Reading a nanobody interface on a Paenibacillus NUDIX hydrolase

The target is a NUDIX hydrolase from Paenibacillus, or possibly one domain of it. The site spans a loop, the start of a helix and neighbouring strands, and mixes glutamates with hydrophobic side chains. The binder is a 117-residue nanobody, numbered sequentially along its chain rather than by an antibody scheme.

Target sequence: MKHMLASGLVIRDGRFLMVKQNKHGRIFWNFPGGHIEQGEIPEEACIREIEEETGYRVSIEECVSASPGKHVFIARIISGNMKLEDKLLDIAWVSESEEEKWDNKTLEILEKYKAFMDNRNEQ

Starting nanobody: QVQLQESGGGLVQPGGSLRLSCAASGSDIPFFVMGWYRQAPGKQRELVAAISQFRSTAYADSVKGRFTISRDNAKNTVYLQMNSLKPEDTAVYYCTASRLGSKNRYWGQGTQVTVSS

Modelled complex:
Amino acid sequence: MKHMLASGLVIRDGRFLMVKQNKHGRIFWNFPGGHIEQGEIPEEACIREIEEETGYRVSIEECVSASPGKHVFIARIISGNMKLEDKLLDIAWVSESEEEKWDNKTLEILEKYKAFMDNRNEQ
Amino acid sequence: QVQLQESGGGLVQPGGSLRLSCAASGSDIPFFVMGWYRQAPGKQRELVAAISQFRSTAYADSVKGRFTISRDNAKNTVYLQMNSLKPEDTAVYYCTASRLGSKNRYWGQGTQVTVSS
């Protein structure tokens, strides 16, 4: 199934770990993640993709969103060092104020994260 | 140490249903990825279904739409509801538990499921 994706929100000091990609000449920033492989639960895909793309091993802390085509998790670094995968252009800790690094898709995820955090704090 | 005990296997006709249960004992069971593997005679053991602590699921393509995995963390029990059973589902079914990201998996002793006329 070609549209099953898992992405991880790794947050430190109010900033999000993001990677810069080039997809057929289109350059953009995104959260680390990728396709869920056959036999893999979404959390496993998220952990694997974050390590492959960023060099960090993570644990999954929360599930922010779980739609049929996309899972979004909050992940926490447990070990490793920042190491950019060869096919990626850049890696950075990105703040909300760096408007040029966000697009409609990542802003939608950011909004889901904020809504999730608002609900958790009201409990 | 985690120990797993399967139950609910048996003989069923094609098109029938069975519900497997796996009682787990040990520390921190709610944080484990729980799952079911199966092994038919002469074949390799294959993943059937898995469920995470957040209830994310994975299924083998051969069982999607027919099998449902679920968990009851208050009872440290995972279930596999098997509907529309086919002769190809005949196998020993094993309950498994692992920490997310761990290479090590705990295994139960298995329960036989036989689908035959």
């Amino acid at each position: 199934m070609k549209h099953m994706l898992a992405s991880g929100l790794v947050i430190r000091d109010g900033r999000f770990l993001m990677v810069k990609q080039n997809k057929h000449g289109r350059i953009f920033w995104n959260f680390p993640g990728g396709h869920i492989e056959q036999g893999e639960i979404p959390e496993e895909a998220c952990i694997r993709e974050i390590e492959e793309e960023t060099g960090y091993r993570v644990s999954i802390e929360e599930c922010v969103s779980a739609s049929p085509g996309k899972h979004v998790f909050i992940a926490r670094i447990i070990s490793g060092n920042m190491k950019l995968e060869d096919k990626l252009l850049d890696i950075a800790w990105v703040s909300e104020s760096e408007e040029e690094k966000w697009d409609n898709k990542t802003l939608e995820i950011l909004e889901k994260y904020k809504a999730f955090m608002d609900n958790r704090n009201e409990q | 140490q985690v120990q797993l005990q399967e139950s609910g296997g048996g003989l069923v006709q094609p098109g029938g249903s069975l519900r497997l249960s796996c009682a787990a004992s040990g520390s921190d069971i709610p944080f484990f990825v729980m799952g079911w593997y199966r092994q038919a005679p002469g074949k390799q053991r294959e993943l059937v279904a898995a469920i995470s602590q957040f209830r994310s699921t994975a299924y083998a393509d051969s069982v999607k739409g027919r099998f449902t995995i679920s968990r009851d963390n208050a009872k440290n029990t995972v279930y596999l509801q098997m509907n529309s059973l086919k002769p190809e589902d005949t196998a020993v079914y094993y309950c498994t538990a692992s920490r997310l990201g761990s290479k090590n998996r705990y295994w139960g002793q298995g329960t036989q499921v036989t689908v035959s006329s």

All structures and changes in binding described here are computed, and none is measured. Each trial mutates the parent sequence, meaning the best design so far, and is compared with it. Mutations are always in the binder.

What does F54K do in CDR2? The binder's F54 rests against target E43, I60, E61, E62 and C63. The variant underperforms in silico and is not carried forward. No reliable pose emerges, so any reason is tentative, but a charge complementary to the glutamates seems not to replace the ring's packing.

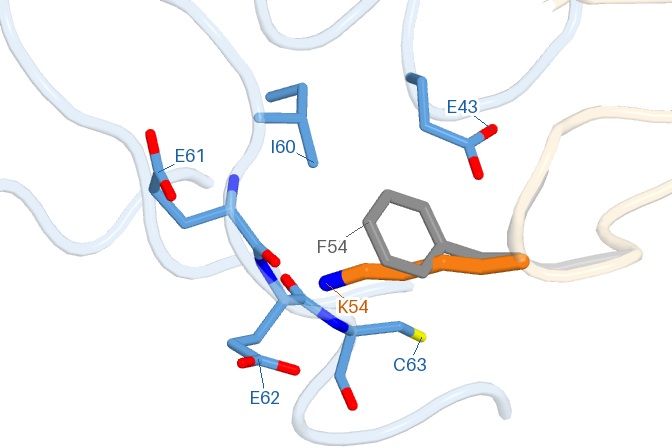
F54K laid onto the earlier pose near target E43 and I60 to C63, with the old side chain gray, the new one orange and target residues blue. Only one of the repeated predictions is pictured each time, with dashes for its possible hydrogen bonds; the text goes by what most predictions agree on, which may be fewer bonds.

How does G101N fare in CDR3? The glycine has no lasting contact with the target. Predicted binding is stronger, and N101 joins the parent sequence. Its amide hydrogen-bonds to the backbone of target V58, probably giving the loop an anchor on the strand.

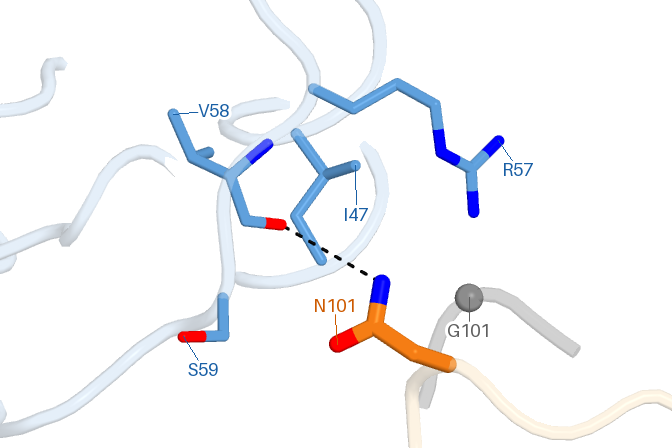
G101N beside target I47, R57, V58 and S59.

What follows from F54Y together with N101G? F54 lies on target E43 and I60 to C63, while N101 bonds to the target's V58 backbone. The result is a large predicted loss, with no dependable pose. Glycine gives up the hydrogen bond, and tyrosine's hydroxyl may fit poorly, though their shares are unclear.

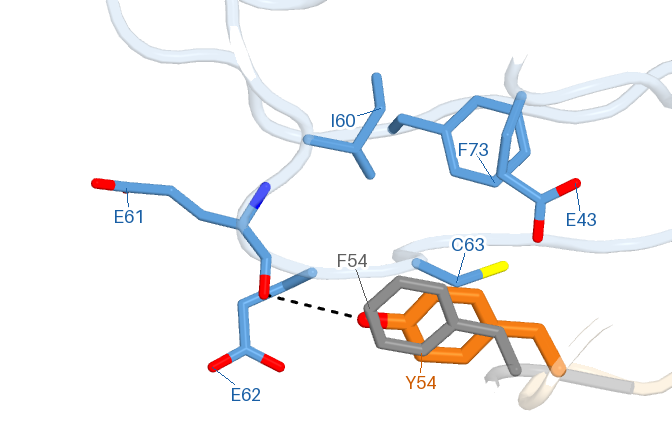
F54Y near target E43, I60 to C63 and F73.

What about S56N in CDR2? The serine touches target P42 and hydrogen-bonds to E43. This variant outperforms its parent in silico and replaces it. Asparagine keeps both contacts, packs against E43 and bonds to target H71, so its longer polar reach may explain the gain. Nearby, binder A58 picks up target G39 and E40, and the binder's Y59 backbone bonds to target Q38.

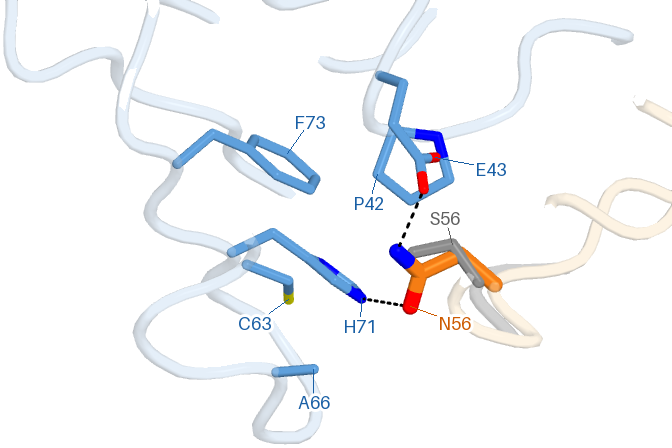
S56N among target P42, E43, H71 and F73.

How does the interface respond to A50V? This CDR2 alanine only grazes target I41. Predicted binding is much weaker. Valine does pack against I41, but binder A58 loses target E40 and Y59 loses its bond to target Q38. The added bulk may push this edge of the interface apart.

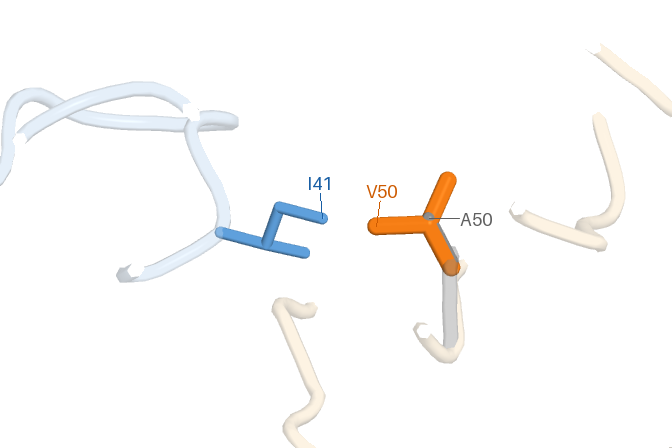
A50V next to target I41.

What happens with F54H? In the current parent sequence, F54 contacts target E43, E62 and C63. The variant underperforms heavily in silico and cannot be placed with confidence. Histidine is flat and aromatic too, but may be too small and polar for this patch.

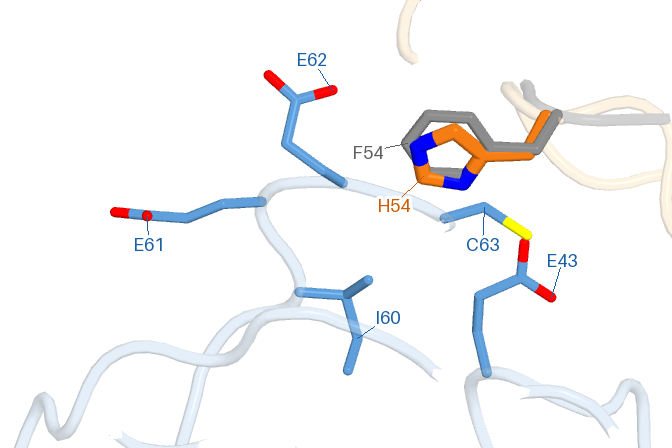
F54H near target E43 and I60 to C63.

What comes of combining Y59I in CDR2 with S98R in CDR3? Y59 bonds through its backbone to target Q38, and S98 has no consistent contact. The pair brings a large predicted gain, and both mutations are kept. R98 forms a salt bridge with target E44, while I59 makes no stable contact and binder A58 lets go of target G39. Pairing charges on this acidic helix is the likelier cause, but the trial does not separate the two mutations.

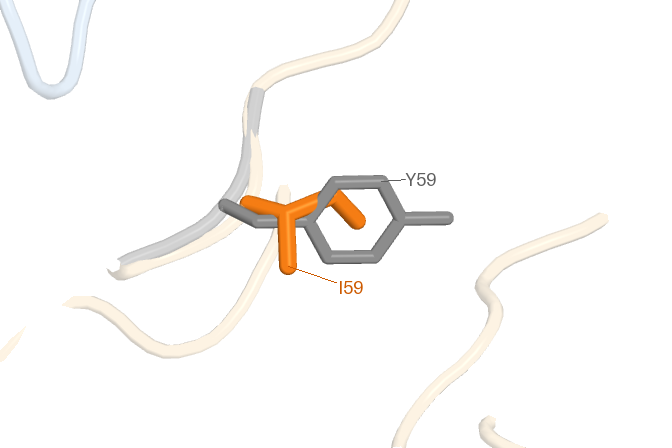
Y59I, with no target residue close enough to be drawn.

What does the reversion N56S do in this background? N56 packs against target P42 and E43 and hydrogen-bonds to E43. It gives a predicted loss, so asparagine stays. Serine retains the bond and the P42 contact but no longer packs against E43, suggesting that the amide's extra surface counts.

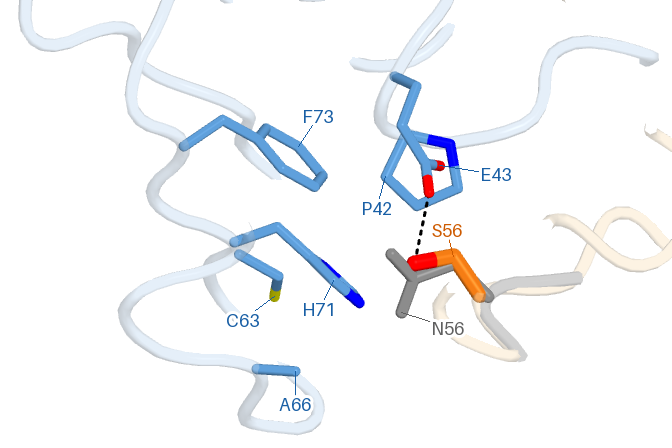
N56S among target P42, E43, H71 and F73.

How do N56K and L100N behave together? N56 sits on target P42 and E43, and L100 in CDR3 lies against target E43, I47 and I60. Predicted binding falls sharply. The nanobody takes a different pose, with K56 bonding to the backbone of target E99 and W102, and N100 to that of E96. Changing two contact residues at once probably undermines the original site.

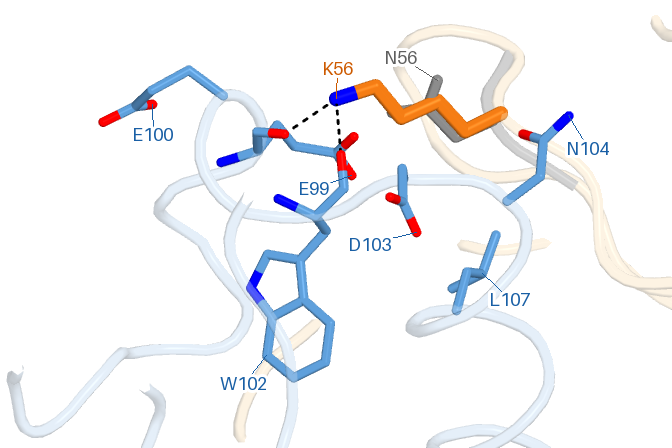
N56K near target E99, W102 and D103, with the old binder laid onto the new pose.

What is the effect of V33W with A58G? V33 in CDR1 contacts target I41, and A58 contacts target E40 and I41. The variant falls far behind its parent in silico. Tryptophan keeps I41 and bonds to target E44, and binder F54 regains target I60, but G58 hardly reaches its partners. The lost methyl group, the bulky indole or both could be responsible.

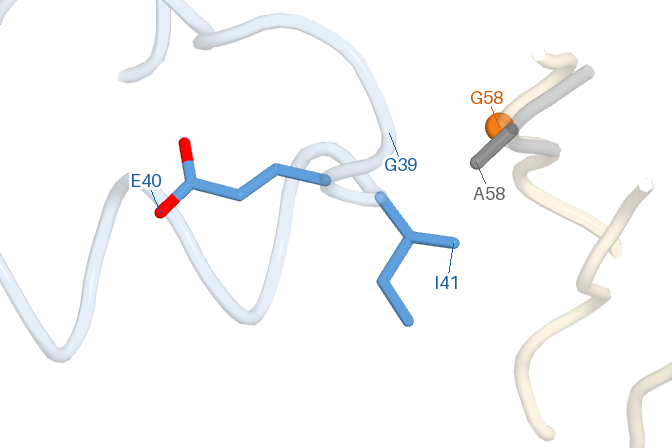
A58G beside target G39, E40 and I41.

How does F54I compare? The phenylalanine covers target E43, E62 and C63. A large predicted loss follows, and the pose is uncertain. Isoleucine is hydrophobic, but its branched shape presumably cannot stand in for a flat ring.

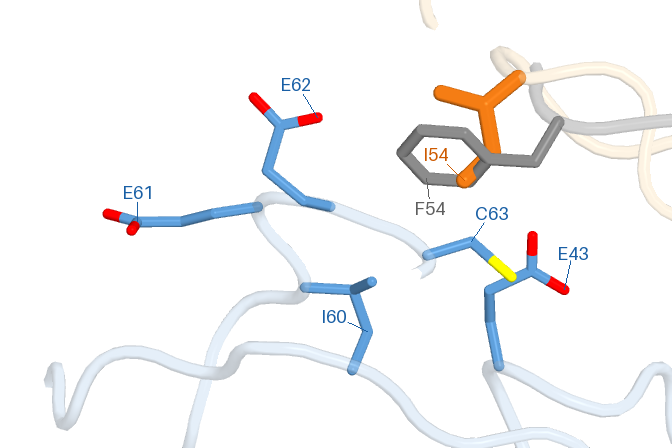
F54I near target E43 and I60 to C63.

What do A58P and N101S do as a pair? A58 touches target E40 and I41, while N101 bonds to the target's V58 backbone and packs against S59. Predicted binding is far weaker, and no trustworthy pose is found. Proline may distort the binder's backbone, and serine may be too short for the bond, but neither is tested alone.

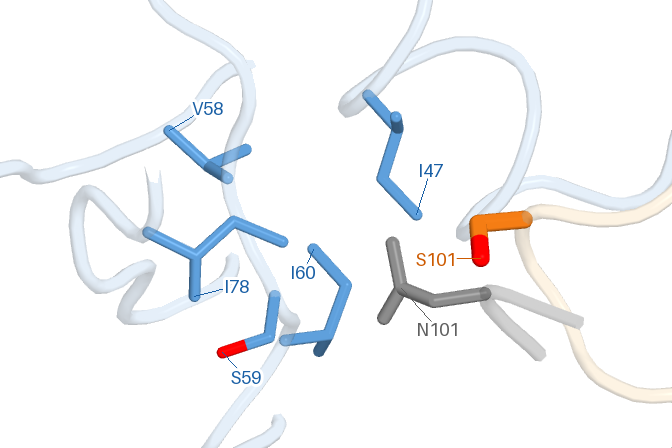
N101S near target V58, S59 and I60.

What about F54L? Again the ring being replaced lies on target E43, E62 and C63. This variant underperforms by a wide margin in silico. Leucine contacts target E43 and F73 but leaves E62 and C63, and binder N101 loses target S59. With all five replacements faring worse, the patch appears to favor phenylalanine's combination of size, flatness and nonpolarity.

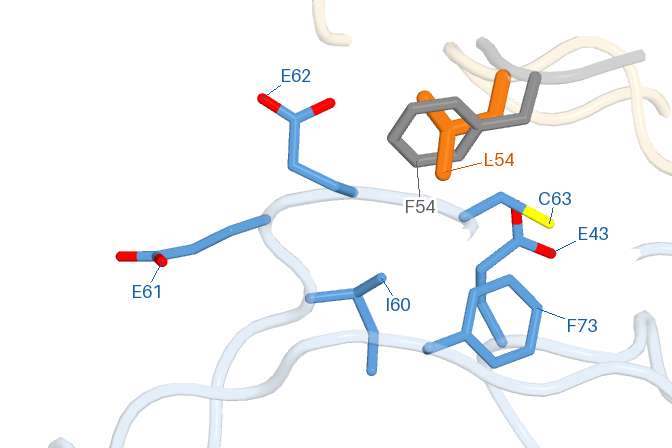
F54L near target E43, E62, C63 and F73.

What does N56K do on its own? N56 packs against target P42 and E43, with a hydrogen bond to E43. The predicted loss is large. Lysine keeps the packing and bonds to target H71, but the E43 bond disappears. That bond, which both serine and asparagine make, probably matters more than a positive charge here.

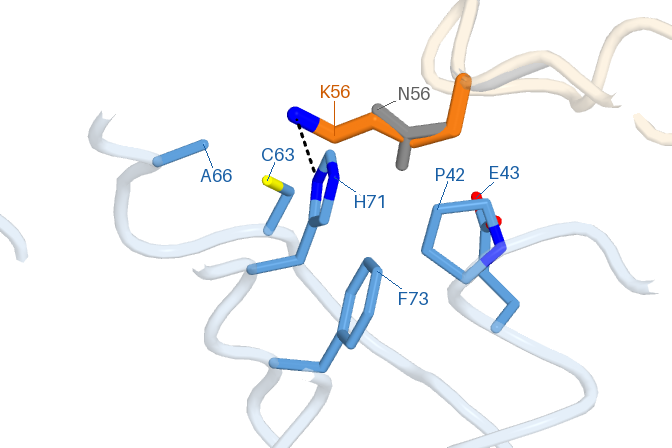
N56K among target P42, E43 and H71.

How do S52I and N56I fare together in CDR2? Both original side chains hydrogen-bond to target E43, and N56 also touches P42. Predicted binding weakens greatly, with no convincing pose. Isoleucine side chains cannot donate hydrogen bonds, so the pair would likely leave the carboxylate covered but without partners.

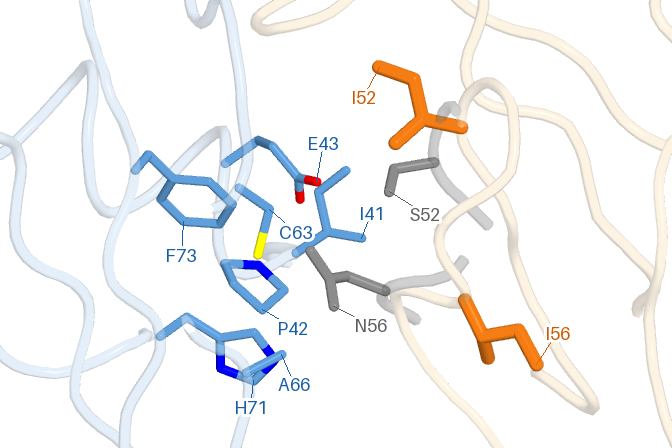
S52I and N56I around target I41, P42, E43 and H71.

What follows from L100F? The leucine nestles against target E43, I47 and I60. The variant underperforms badly in silico. The ring contacts target I41 and E43 instead of reaching I47 and I60. Binder A58 regains target G39, while N101 loses target S59. Phenylalanine seems to be the wrong shape for the space between helix and strand.

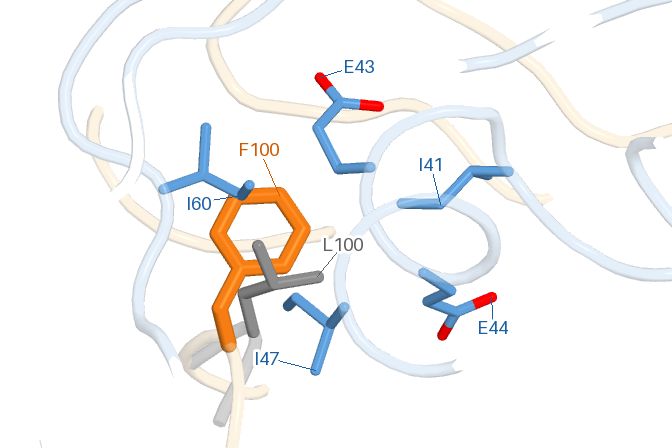
L100F among target I41, E43, I47 and I60.

What happens when A58D accompanies L100M? A58 contacts target E40 and I41, and L100 contacts target E43, I47 and I60. Together they produce a large predicted loss. D58 trades I41 for G39, and M100 trades I60 for E44. Binder N101 leaves target V58 and S59 for a backbone bond to E44, binder L47 loses target G39, and F54 gains target I60. Repulsion between aspartate and E40, or a shifted CDR3, could each contribute.

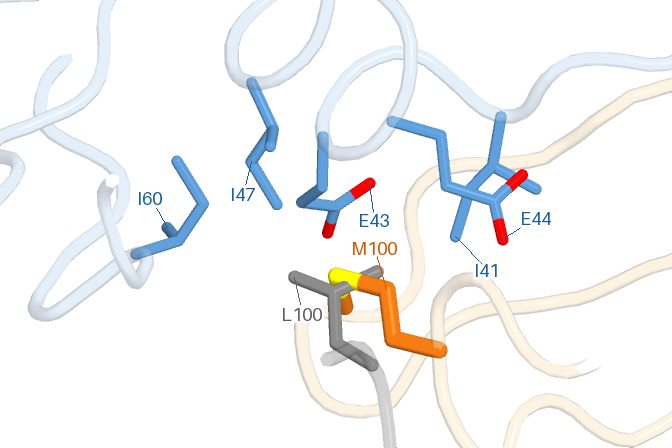
L100M among target E43, E44, I47 and I60.

What is the result of T57W with L100V? T57 in CDR2 only brushes target E40, I41 and P42, whereas L100 packs against target E43, I47 and I60. Predicted binding is much weaker. W57 remains marginal, V100 merely skims target S59, and binder N101 loses that residue. Valine is probably too short, although the tryptophan may share the blame.

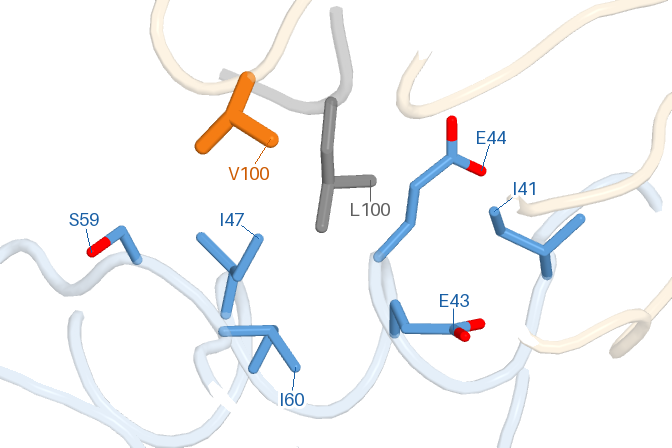
L100V near target E43, I47, S59 and I60.

What does R98I do? The arginine forms a salt bridge with target E44. The mutation causes a large predicted loss. Isoleucine finds no lasting contact, binder L100 slips from target I60 toward E44, and N101 loses its bond to target V58. This suggests that the salt bridge also helps hold CDR3 in place.

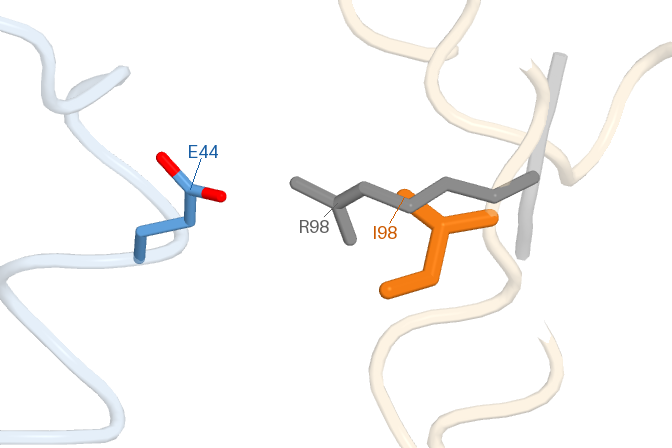
R98I beside target E44.

The best design overall carries S56N, Y59I, S98R and G101N. Its predicted binding is far stronger than that of the starting nanobody, and its interface is modelled with confidence.

Final nanobody: QVQLQESGGGLVQPGGSLRLSCAASGSDIPFFVMGWYRQAPGKQRELVAAISQFRNTAIADSVKGRFTISRDNAKNTVYLQMNSLKPEDTAVYYCTARRLNSKNRYWGQGTQVTVSS

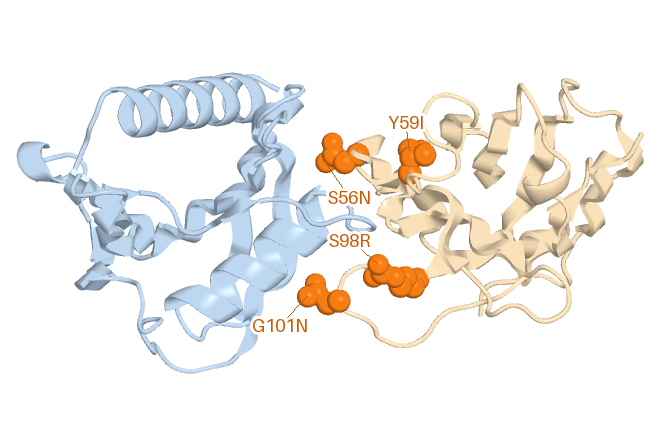
The final complex, with the target pale blue, the binder pale orange and side chains that differ from the start shown as orange spheres.

The predictions favor a binder that meets the target's helix glutamates with specific partners: serine at 52 and asparagine at 56 for E43, and arginine at 98 for E44. Around these, they favor phenylalanine at 54 against target E43, E62 and C63, leucine at 100 against target I47 and I60, and asparagine at 101 for the target's V58 backbone. Along the target's loop, binder V33 and A58 cover I41, while framework L47 and D61 meet G39 and Q38. I59 has no demonstrated role of its own.

The predictions argue against replacing F54 or L100, even with another hydrophobic residue, and against adding bulk at 50 or removing the partners of target E43 and E44. Positive charge alone is not enough on this acidic surface: lysine at 54 or 56 weakens predicted binding, whereas arginine at 98 is favored where it can pair with a glutamate.